Substitutions in a minibinder against the mercuric resistance operon regulatory protein

The target is the bacterial mercuric resistance operon regulatory protein.

Target sequence: MQIKEAAERLGITERMLRHYEKSGLMEARRSENGYRSYSAADLRRAARIRDFIATGFSTREVRAMAACLSDEGSGPCEGGIPQLLKKLEHIDRLSADLEAKREAILDRLAVLEEALSVSADEKGGAGSGINAPVPGRGSGTPGRGRVDLEPHASGR

Starting binder sequence: GITPQERLARDLYRLAYERLVLQPGKIDEKDLSVFASLMDQYNDVINILAEDPENAAKVARMKARRERGKRIYDRLKRRLAQ

Predicted structure:
């Protein structure tokens, strides 16, 4: 089949499929008419590449696991286990960083909501919430007396 | 256009780059390993988008960000090596 149909069946873009070829993950096949052509085996290989990329692998990382892309072989793809474990560690670290950012945003919202509540309660002659002191914050700025020996990369 | 997957790779690279720039003293070897992988994924997005000349300005900006990321990565890697 031609590239447009292959990409549609795979649920990816044509340029993505061409990138798999340029990255050395698939053979670039052409019909006698010069058009790119894809066999059923090509589609199965592309689907495995797509699934790895969707998990968070680069094409360079997938190429390091080339044995996992083949239908051939007599057993499970044991060579992929260390790479999957490393990717899991990468994902865990990214997830922790995003969670820390989410918590920092929630802290900022809590400060603003408190200031707005104070402003609303003080309508009769008290200053607006913008005049009220905003409580100090530890998120995004390290606490002073707690720089002892604790690591800063986690738990914040 | 850019696909949701390509956008995610770009955004994760930018997030990780920001941390390297703003908190270089807190970066360990595992953080550099994460950044290297994101840099590879970012490079994949650059190469995919570059096939369409309409993306030329976007691709140029992404290449510049990639080169900045490579420089800070190399500096931090040398610092952590010894």
């Amino acid at each position: 089949m031609q590239i447009k149909e292959a990409a549609e069946r795979l649920g990816i873009t044509e340029r993505m499929l061409r990138h798999y070829e340029k990255s050395g993950l698939m053979e670039a096949r052409r019909s006698e008419n010069g058009y790119r052509s894809y066999s059923a085996a090509d589609l199965r290989r592309a689907a495995r590449i797509r699934d790895f990329i969707a998990t968070g692998f680069s094409t360079r990382e997938v190429r390091a696991m080339a044995a996992c892309l083949s239908d051939e072989g007599s057993g499970p793809c044991e060579g992929g286990i260390p790479q999957l474990l490393k990717k899991l560690e990468h994902i865990d670290r990214l997830s922790a960083d995003l969670e820390a950012k989410r918590e920092a945003i929630l802290d900022r919202l809590a400060v603003l909501e408190e200031a707005l509540s104070v402003s609303a309660d003080e309508k009769g002659g008290a200053g607006s919430g913008i005049n009220a002191p905003v409580p100090g914050r530890g998120s995004g700025t390290p606490g002073r007396g707690r720089v002892d020996l604790e690591p800063h990369a986690s738990g914040r | 256009g850019i696909t949701p997957q390509e956008r995610l790779a770009r955004d994760l690279y930018r997030l990780a780059y920001e941390r390297l720039v703003l908190q270089p003293g807190k970066i360990d070897e595992k953080d550099l390993s994460v950044f290297a992988s994101l840099m590879d994924q970012y490079n994949d997005v650059i190469n995919i988008l570059a096939e369409d000349p309409e993306n030329a300005a976007k691709v140029a900006r992404m290449k510049a960000r990639r080169e900045r990321g490579k420089r800070i990565y190399d500096r931090l890697k040398r610092r952590l090596a010894q």

All structures and changes in binding described here are computational predictions, and none has been checked by experiment.

1. The first variant combines Leu12Val in binder helix 1 with Ser33Tyr in helix 2. Leu12 has no stable target contact, while Ser33 hydrogen-bonds to target His90. Predicted affinity falls sharply, so the starting design remains the reference, the best design so far, on which each variant is built. Val12 reaches target Leu94 and Tyr33 rests against target Lys86, but the hydrogen bond is gone and binder Val34 loses target Arg93. The bulky ring may fit poorly here, although the two substitutions cannot be judged separately.

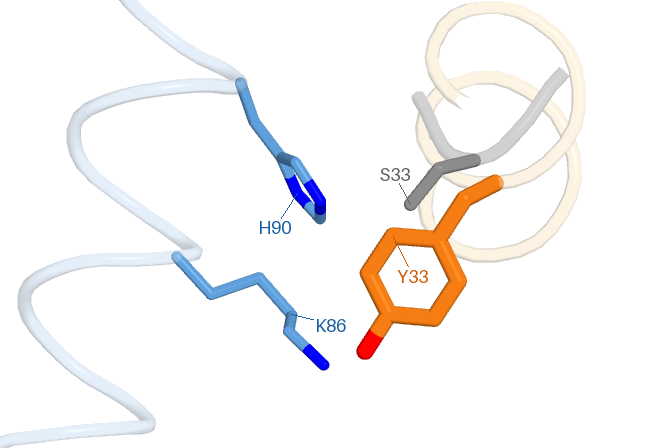
Ser33Tyr near target Lys86 and His90, with the old side chain in gray, the new one in orange and target residues in blue. The close-ups each come from a single predicted structure, whose polar contacts are dashed; the text goes by what most predictions agree on, which may be fewer bonds.

2. Gln5Glu changes a helix 1 residue that only grazes target Met16, Ile53 and Ala54. The variant is far inferior by the score and is dropped. It has no reliably modelled position on the target, possibly because a charge is harder than a neutral amide to accommodate beside these nonpolar residues.

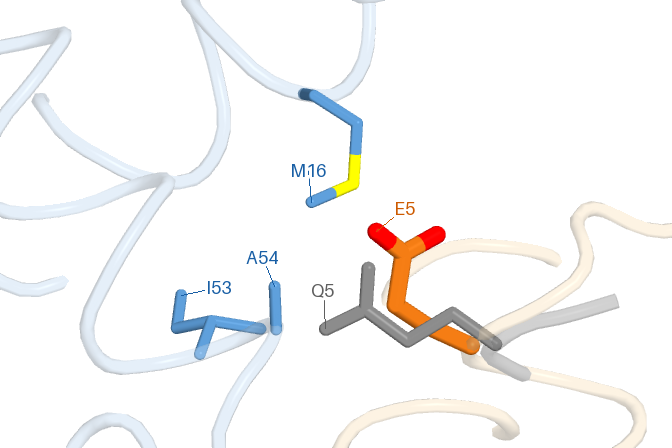
Gln5Glu with target Met16, Ile53 and Ala54.

3. Leu15Ile and Gln41His come together. In helix 1, Leu15 lies against target Leu98 and Lys101; in helix 2, Gln41 hydrogen-bonds to the backbone of target Gly56 and contacts Phe57 and Ser58. Predicted affinity is lower, and neither is kept. His41 retains those partners and adds a hydrogen bond to the Ser58 backbone, but Ile15 only skims the target. Binder Glu6 also loses its salt bridge to target Arg15, and binder Asp40 nears the like-charged target Glu61. Looser packing by the β-branched isoleucine may contribute, though its share is not isolated.

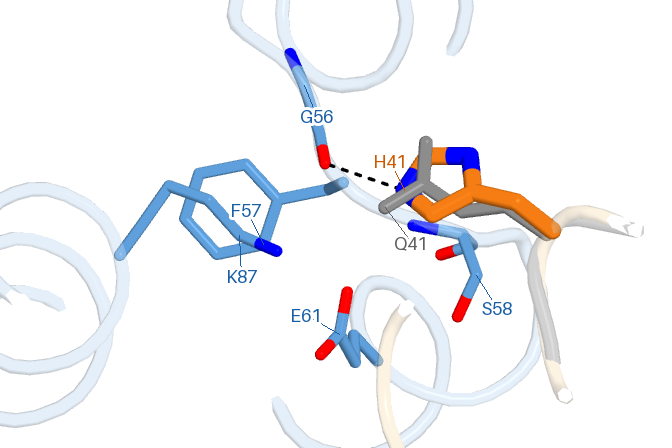
Gln41His with target Gly56, Phe57, Ser58, Glu61 and Lys87.

4. Arg7Gln in helix 1 is paired with Glu67Lys in helix 3. Neither original residue touches the target consistently. Predicted affinity rises, and the variant becomes the reference with both substitutions. The new side chains also make no steady contact, but binder Ile48 now packs against target Met16. An indirect effect on helix packing or overall charge is possible, and neither substitution can be credited alone.

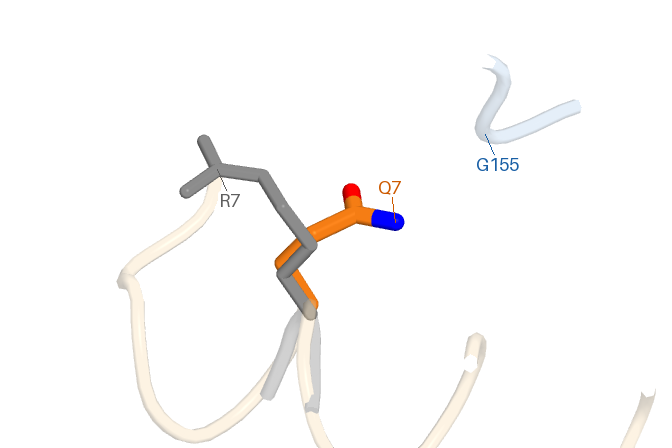
Arg7Gln with target Gly155.

5. Arg61Lys exchanges one basic residue for another at a helix 3 position with no lasting target contact. The variant is inferior by the score, so the binder keeps Arg61. Lysine does not engage the target either, and the contacts do not explain the loss.

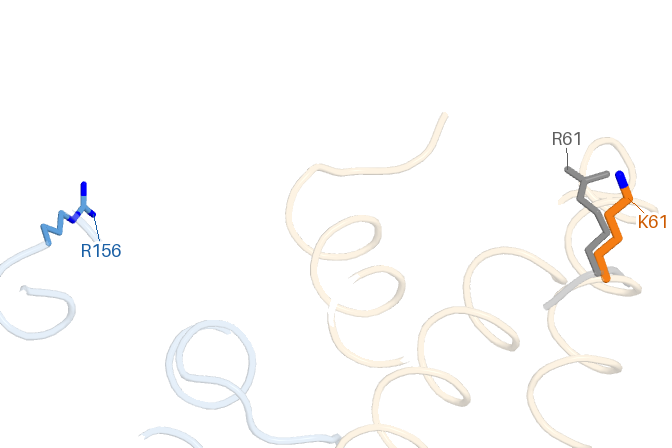
Arg61Lys with target Arg156.

6. Lys30Leu alters a helix 2 residue that lies against target Glu89 and Arg93, forming a salt bridge with the glutamate while holding its positive charge near the arginine. Predicted affinity is higher, and Leu30 joins the reference. Leucine preserves the packing on both residues. Binder Arg19 gains a salt bridge to target Asp97, though it also nears Arg93, and binder Asp40 loses its packing on target Arg60. Nonpolar contact without the lysine's repulsion, together with the new ion pair, probably outweighs what is lost.

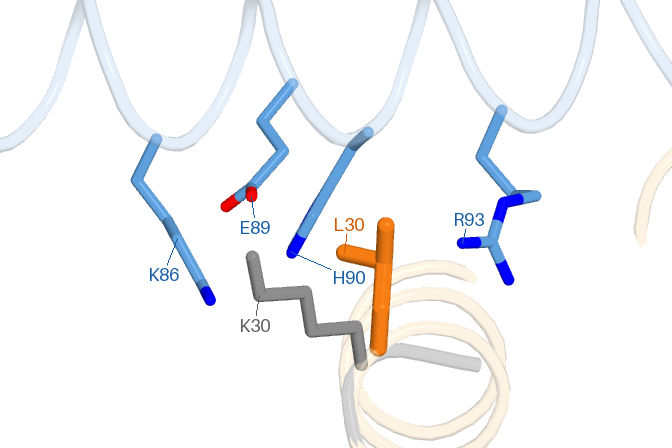
Lys30Leu with target Lys86, Glu89, His90 and Arg93.

7. Leu15Tyr puts an aromatic ring where the binder's leucine meets target Leu98 and Lys101. Predicted affinity is essentially unchanged, and Leu15 stays. Tyrosine keeps those contacts, reaches target Leu94 and hydrogen-bonds to target Asp97, while binder Arg19 is no longer close to target Arg93. The site appears to have room for the ring, but the cost of stripping water from the polar groups may cancel the gain.

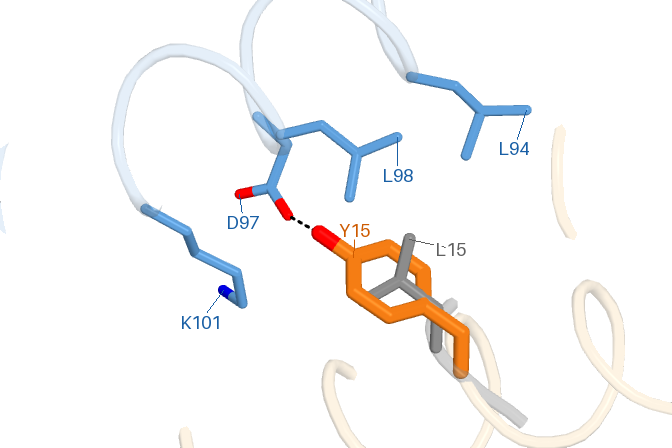
Leu15Tyr with target Leu94, Asp97, Leu98 and Lys101.

8. Ile48Glu replaces a helix 2 side chain that nestles against target Arg15, Met16 and His19. Predicted affinity falls steeply, and the variant is discarded. Glu48 still touches Arg15 and Met16, but it loses His19 and the binder shifts on the target. Binder Gly1 and Asp44 lose their hydrogen bonds to target Arg15 and His19, respectively, and binder Gln41 leaves target Phe57. This suggests that hydrophobic packing at position 48 helps seat the binder, and that a nearby arginine is not enough to make an acid suitable.

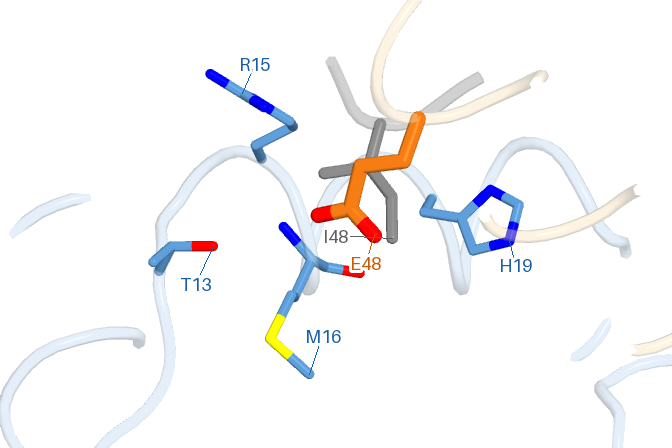
Ile48Glu with target Thr13, Arg15, Met16 and His19.

9. Asn47Phe enlarges a helix 2 residue that lightly brushes target His19. By the score the variant is level with the reference, which is retained. The phenyl ring settles against His19 and binder Glu51 gains contact with target Arg15, but binder Glu6 loses its salt bridge to that arginine. These changes may offset one another.

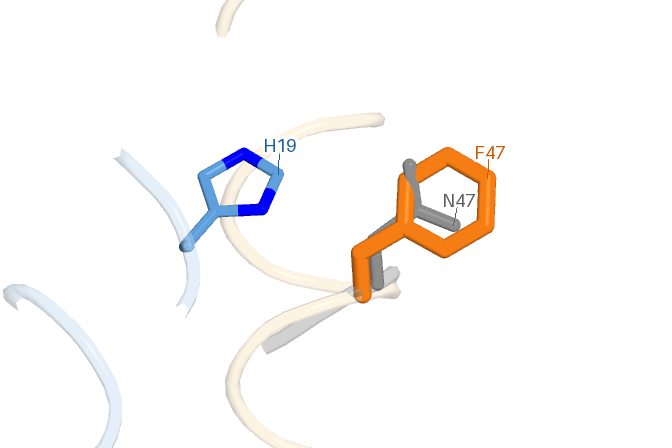
Asn47Phe with target His19.

10. Asp40Glu lengthens the helix 2 acid that forms a salt bridge with target Arg60. Predicted affinity holds about steady, and the substitution is not adopted. Glu40 lies along Arg60 without the salt bridge, hydrogen-bonds to target Ser58 and approaches the negative charge of target Glu61. The added contacts seem to balance the less favorable charge placement.

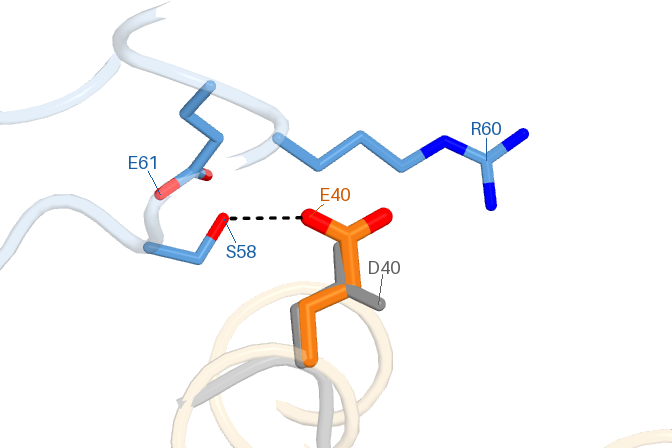
Asp40Glu with target Ser58, Arg60 and Glu61.

11. Arg14Asn is combined with Leu15Tyr in helix 1. Arg14 has no regular partner on the target, while Leu15 contacts target Leu98 and Lys101. There is no appreciable change in predicted affinity, and the reference stands. Tyr15 again keeps the leucine's partners and hydrogen-bonds to target Asp97, and Asn14 stays out of the interface. Since Leu15Tyr alone is also neutral, Arg14Asn appears to matter little.

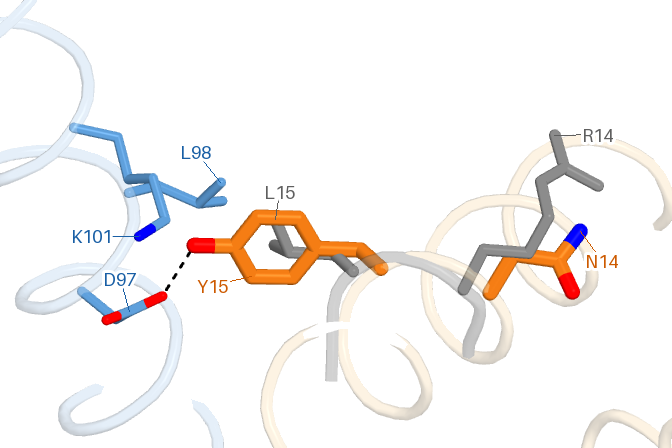
Arg14Asn and Leu15Tyr with target Asp97, Leu98 and Lys101.

12. Val34Gln changes a helix 2 residue that sits among target His90, Arg93 and Leu94. Predicted affinity is much lower, so Val34 remains. The modelled complex is too uncertain for new contacts to be assigned. A longer, polar side chain probably fits badly in a space suited to compact, nonpolar valine.

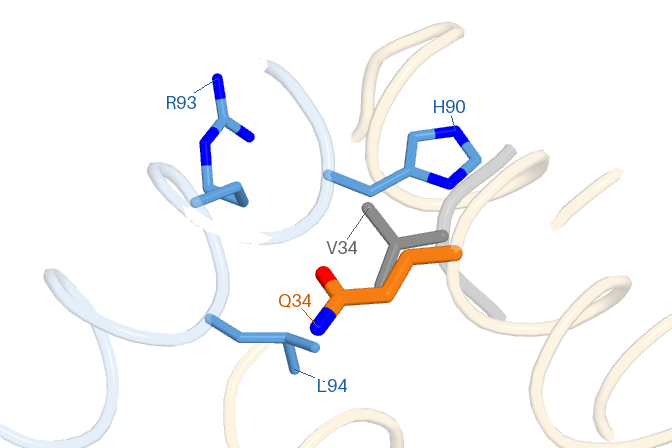
Val34Gln, laid onto the reference pose, with target His90, Arg93 and Leu94.

13. Leu30Gln and Ser33Thr both lie in helix 2, where Leu30 contacts target Glu89 and Arg93 and Ser33 hydrogen-bonds to target His90. The pair is inferior by the score and is not carried forward. Gln30 keeps only Arg93, and Thr33 brushes His90 without the hydrogen bond. Binder Val34 also loses target Arg93, although binder Gln41 gains packing on target Gly56. Either the reduced packing around Arg93 or the missing hydrogen bond could account for the result.

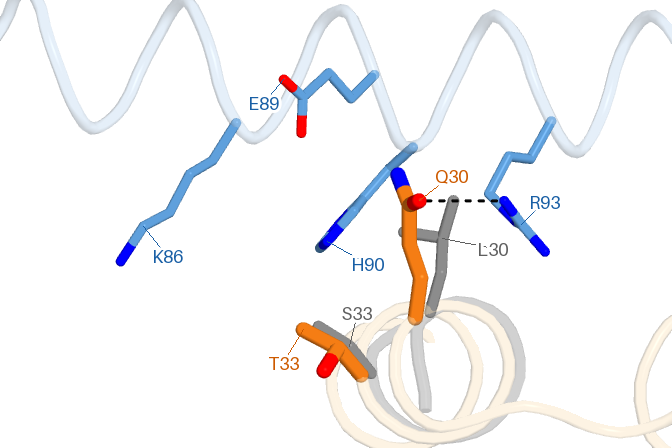
Leu30Gln and Ser33Thr with target Lys86, Glu89, His90 and Arg93.

14. Gln41Glu puts an acid in place of the binder amide that hydrogen-bonds to the backbone of target Gly56 and rests on Phe57 and Ser58. Predicted affinity falls, and Gln41 is kept. Glu41 retains only the Ser58 contact. The likely reason is that glutamine can donate a hydrogen bond to a backbone carbonyl, whereas a carboxylate of nearly the same shape cannot.

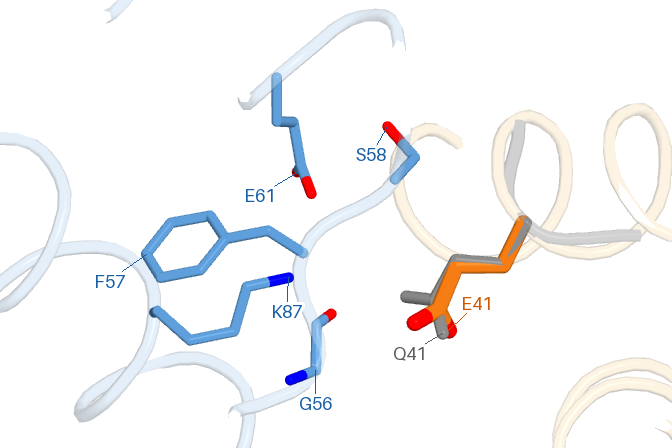
Gln41Glu with target Gly56, Phe57, Ser58, Glu61 and Lys87.

15. Gln5Asn and Arg19Ala shorten two helix 1 side chains. Gln5 grazes target Ile53 and Ala54, while Arg19 lies against target Asp97 and forms a salt bridge with it, close to target Arg93. By the score the variant is far inferior, and the reference is unchanged. Asn5 makes much the same light contact, but Ala19 loses Asp97 and scarcely reaches target Lys101. The binder shifts, and its Glu6 loses the salt bridge to target Arg15. Removal of the Arg19 ion pair is a plausible cause, but a contribution from Gln5Asn cannot be excluded.

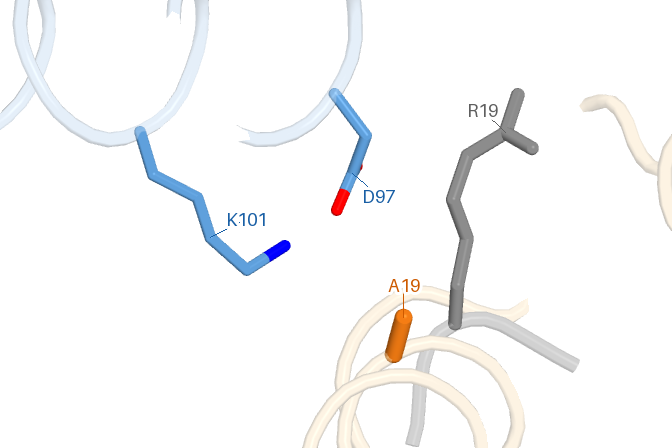
Arg19Ala with target Asp97 and Lys101.

16. Asp40Val places a nonpolar side chain where the binder's aspartate pairs with target Arg60. Predicted affinity is far lower, and Asp40 stays. No dependable binding arrangement emerges. Because glutamate is tolerated here, the position seems to need an acidic or at least polar group, and valine's weak helix propensity may add to the cost.

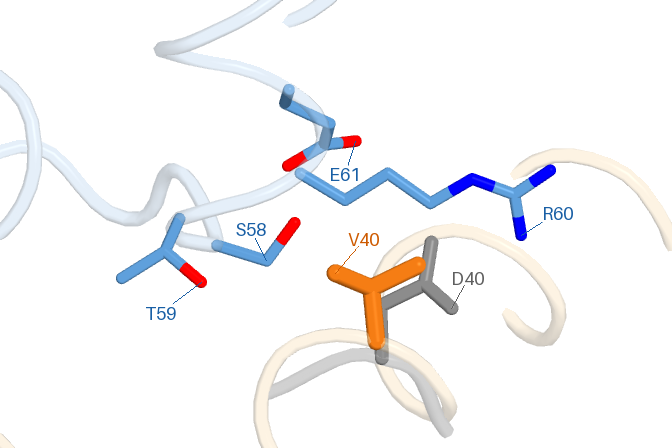
Asp40Val, laid onto the reference pose, with target Ser58, Thr59, Arg60 and Glu61.

17. Leu15Met gives the binder a more flexible side chain where leucine touches target Leu98 and Lys101. Predicted affinity is about the same, and Leu15 is retained. Methionine contacts the same residues, which suggests that it supplies equivalent nonpolar surface.

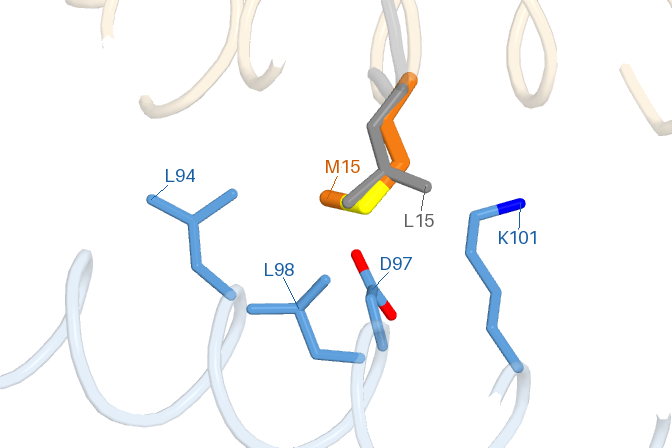
Leu15Met with target Leu94, Asp97, Leu98 and Lys101.

The best design overall is variant 6, which carries Arg7Gln, Lys30Leu and Glu67Lys. Its predicted affinity is much higher than that of the starting design, and its interface is modelled with confidence.

Final binder sequence: GITPQEQLARDLYRLAYERLVLQPGKIDELDLSVFASLMDQYNDVINILAEDPENAAKVARMKARRKRGKRIYDRLKRRLAQ

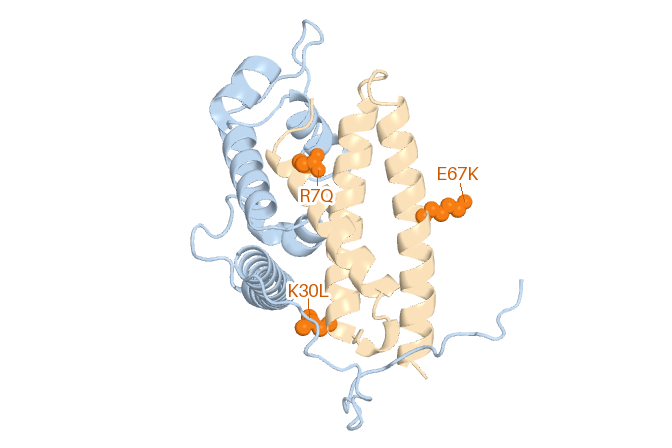
The whole final complex, with the target in pale blue, the binder in pale orange and the side chains that differ from the start as orange spheres.

The predictions favor an interface carried mainly by binder helix 2, with nonpolar side chains at positions 30, 34 and 48. Leu30 lies against target Glu89 and Arg93, compact Val34 against target His90, Arg93 and Leu94, and Ile48 against target Arg15, Met16 and His19. Between them, the models prefer a hydrogen-bond donor at binder position 41 for the target Gly56 backbone and an acid at 40 beside target Arg60. Serine seems to suit position 33, facing target His90, although it is only ever replaced alongside another residue. In binder helix 1, position 15 accepts leucine, methionine or tyrosine, and Arg19 appears worth keeping for its salt bridge to target Asp97.

Other modelled contacts are untested by substitution. Binder Asp28 and Asp31 pair with target Arg93, binder Glu6 with target Arg15, and binder Glu51 with target Arg18 and Lys22. Binder Ser37 hydrogen-bonds to target Glu61 and Lys87, as binder Asp44 does to target His19 and Thr59, and binder Leu38 covers target Leu94.

The predictions argue against glutamate at binder positions 5, 41 and 48, glutamine at 34 and valine at 40, and they show no gain from added aromatic contact at 15 or 47. Away from the interface, they favor binder Gln7 and Lys67 as a pair, and arginine over lysine at position 61.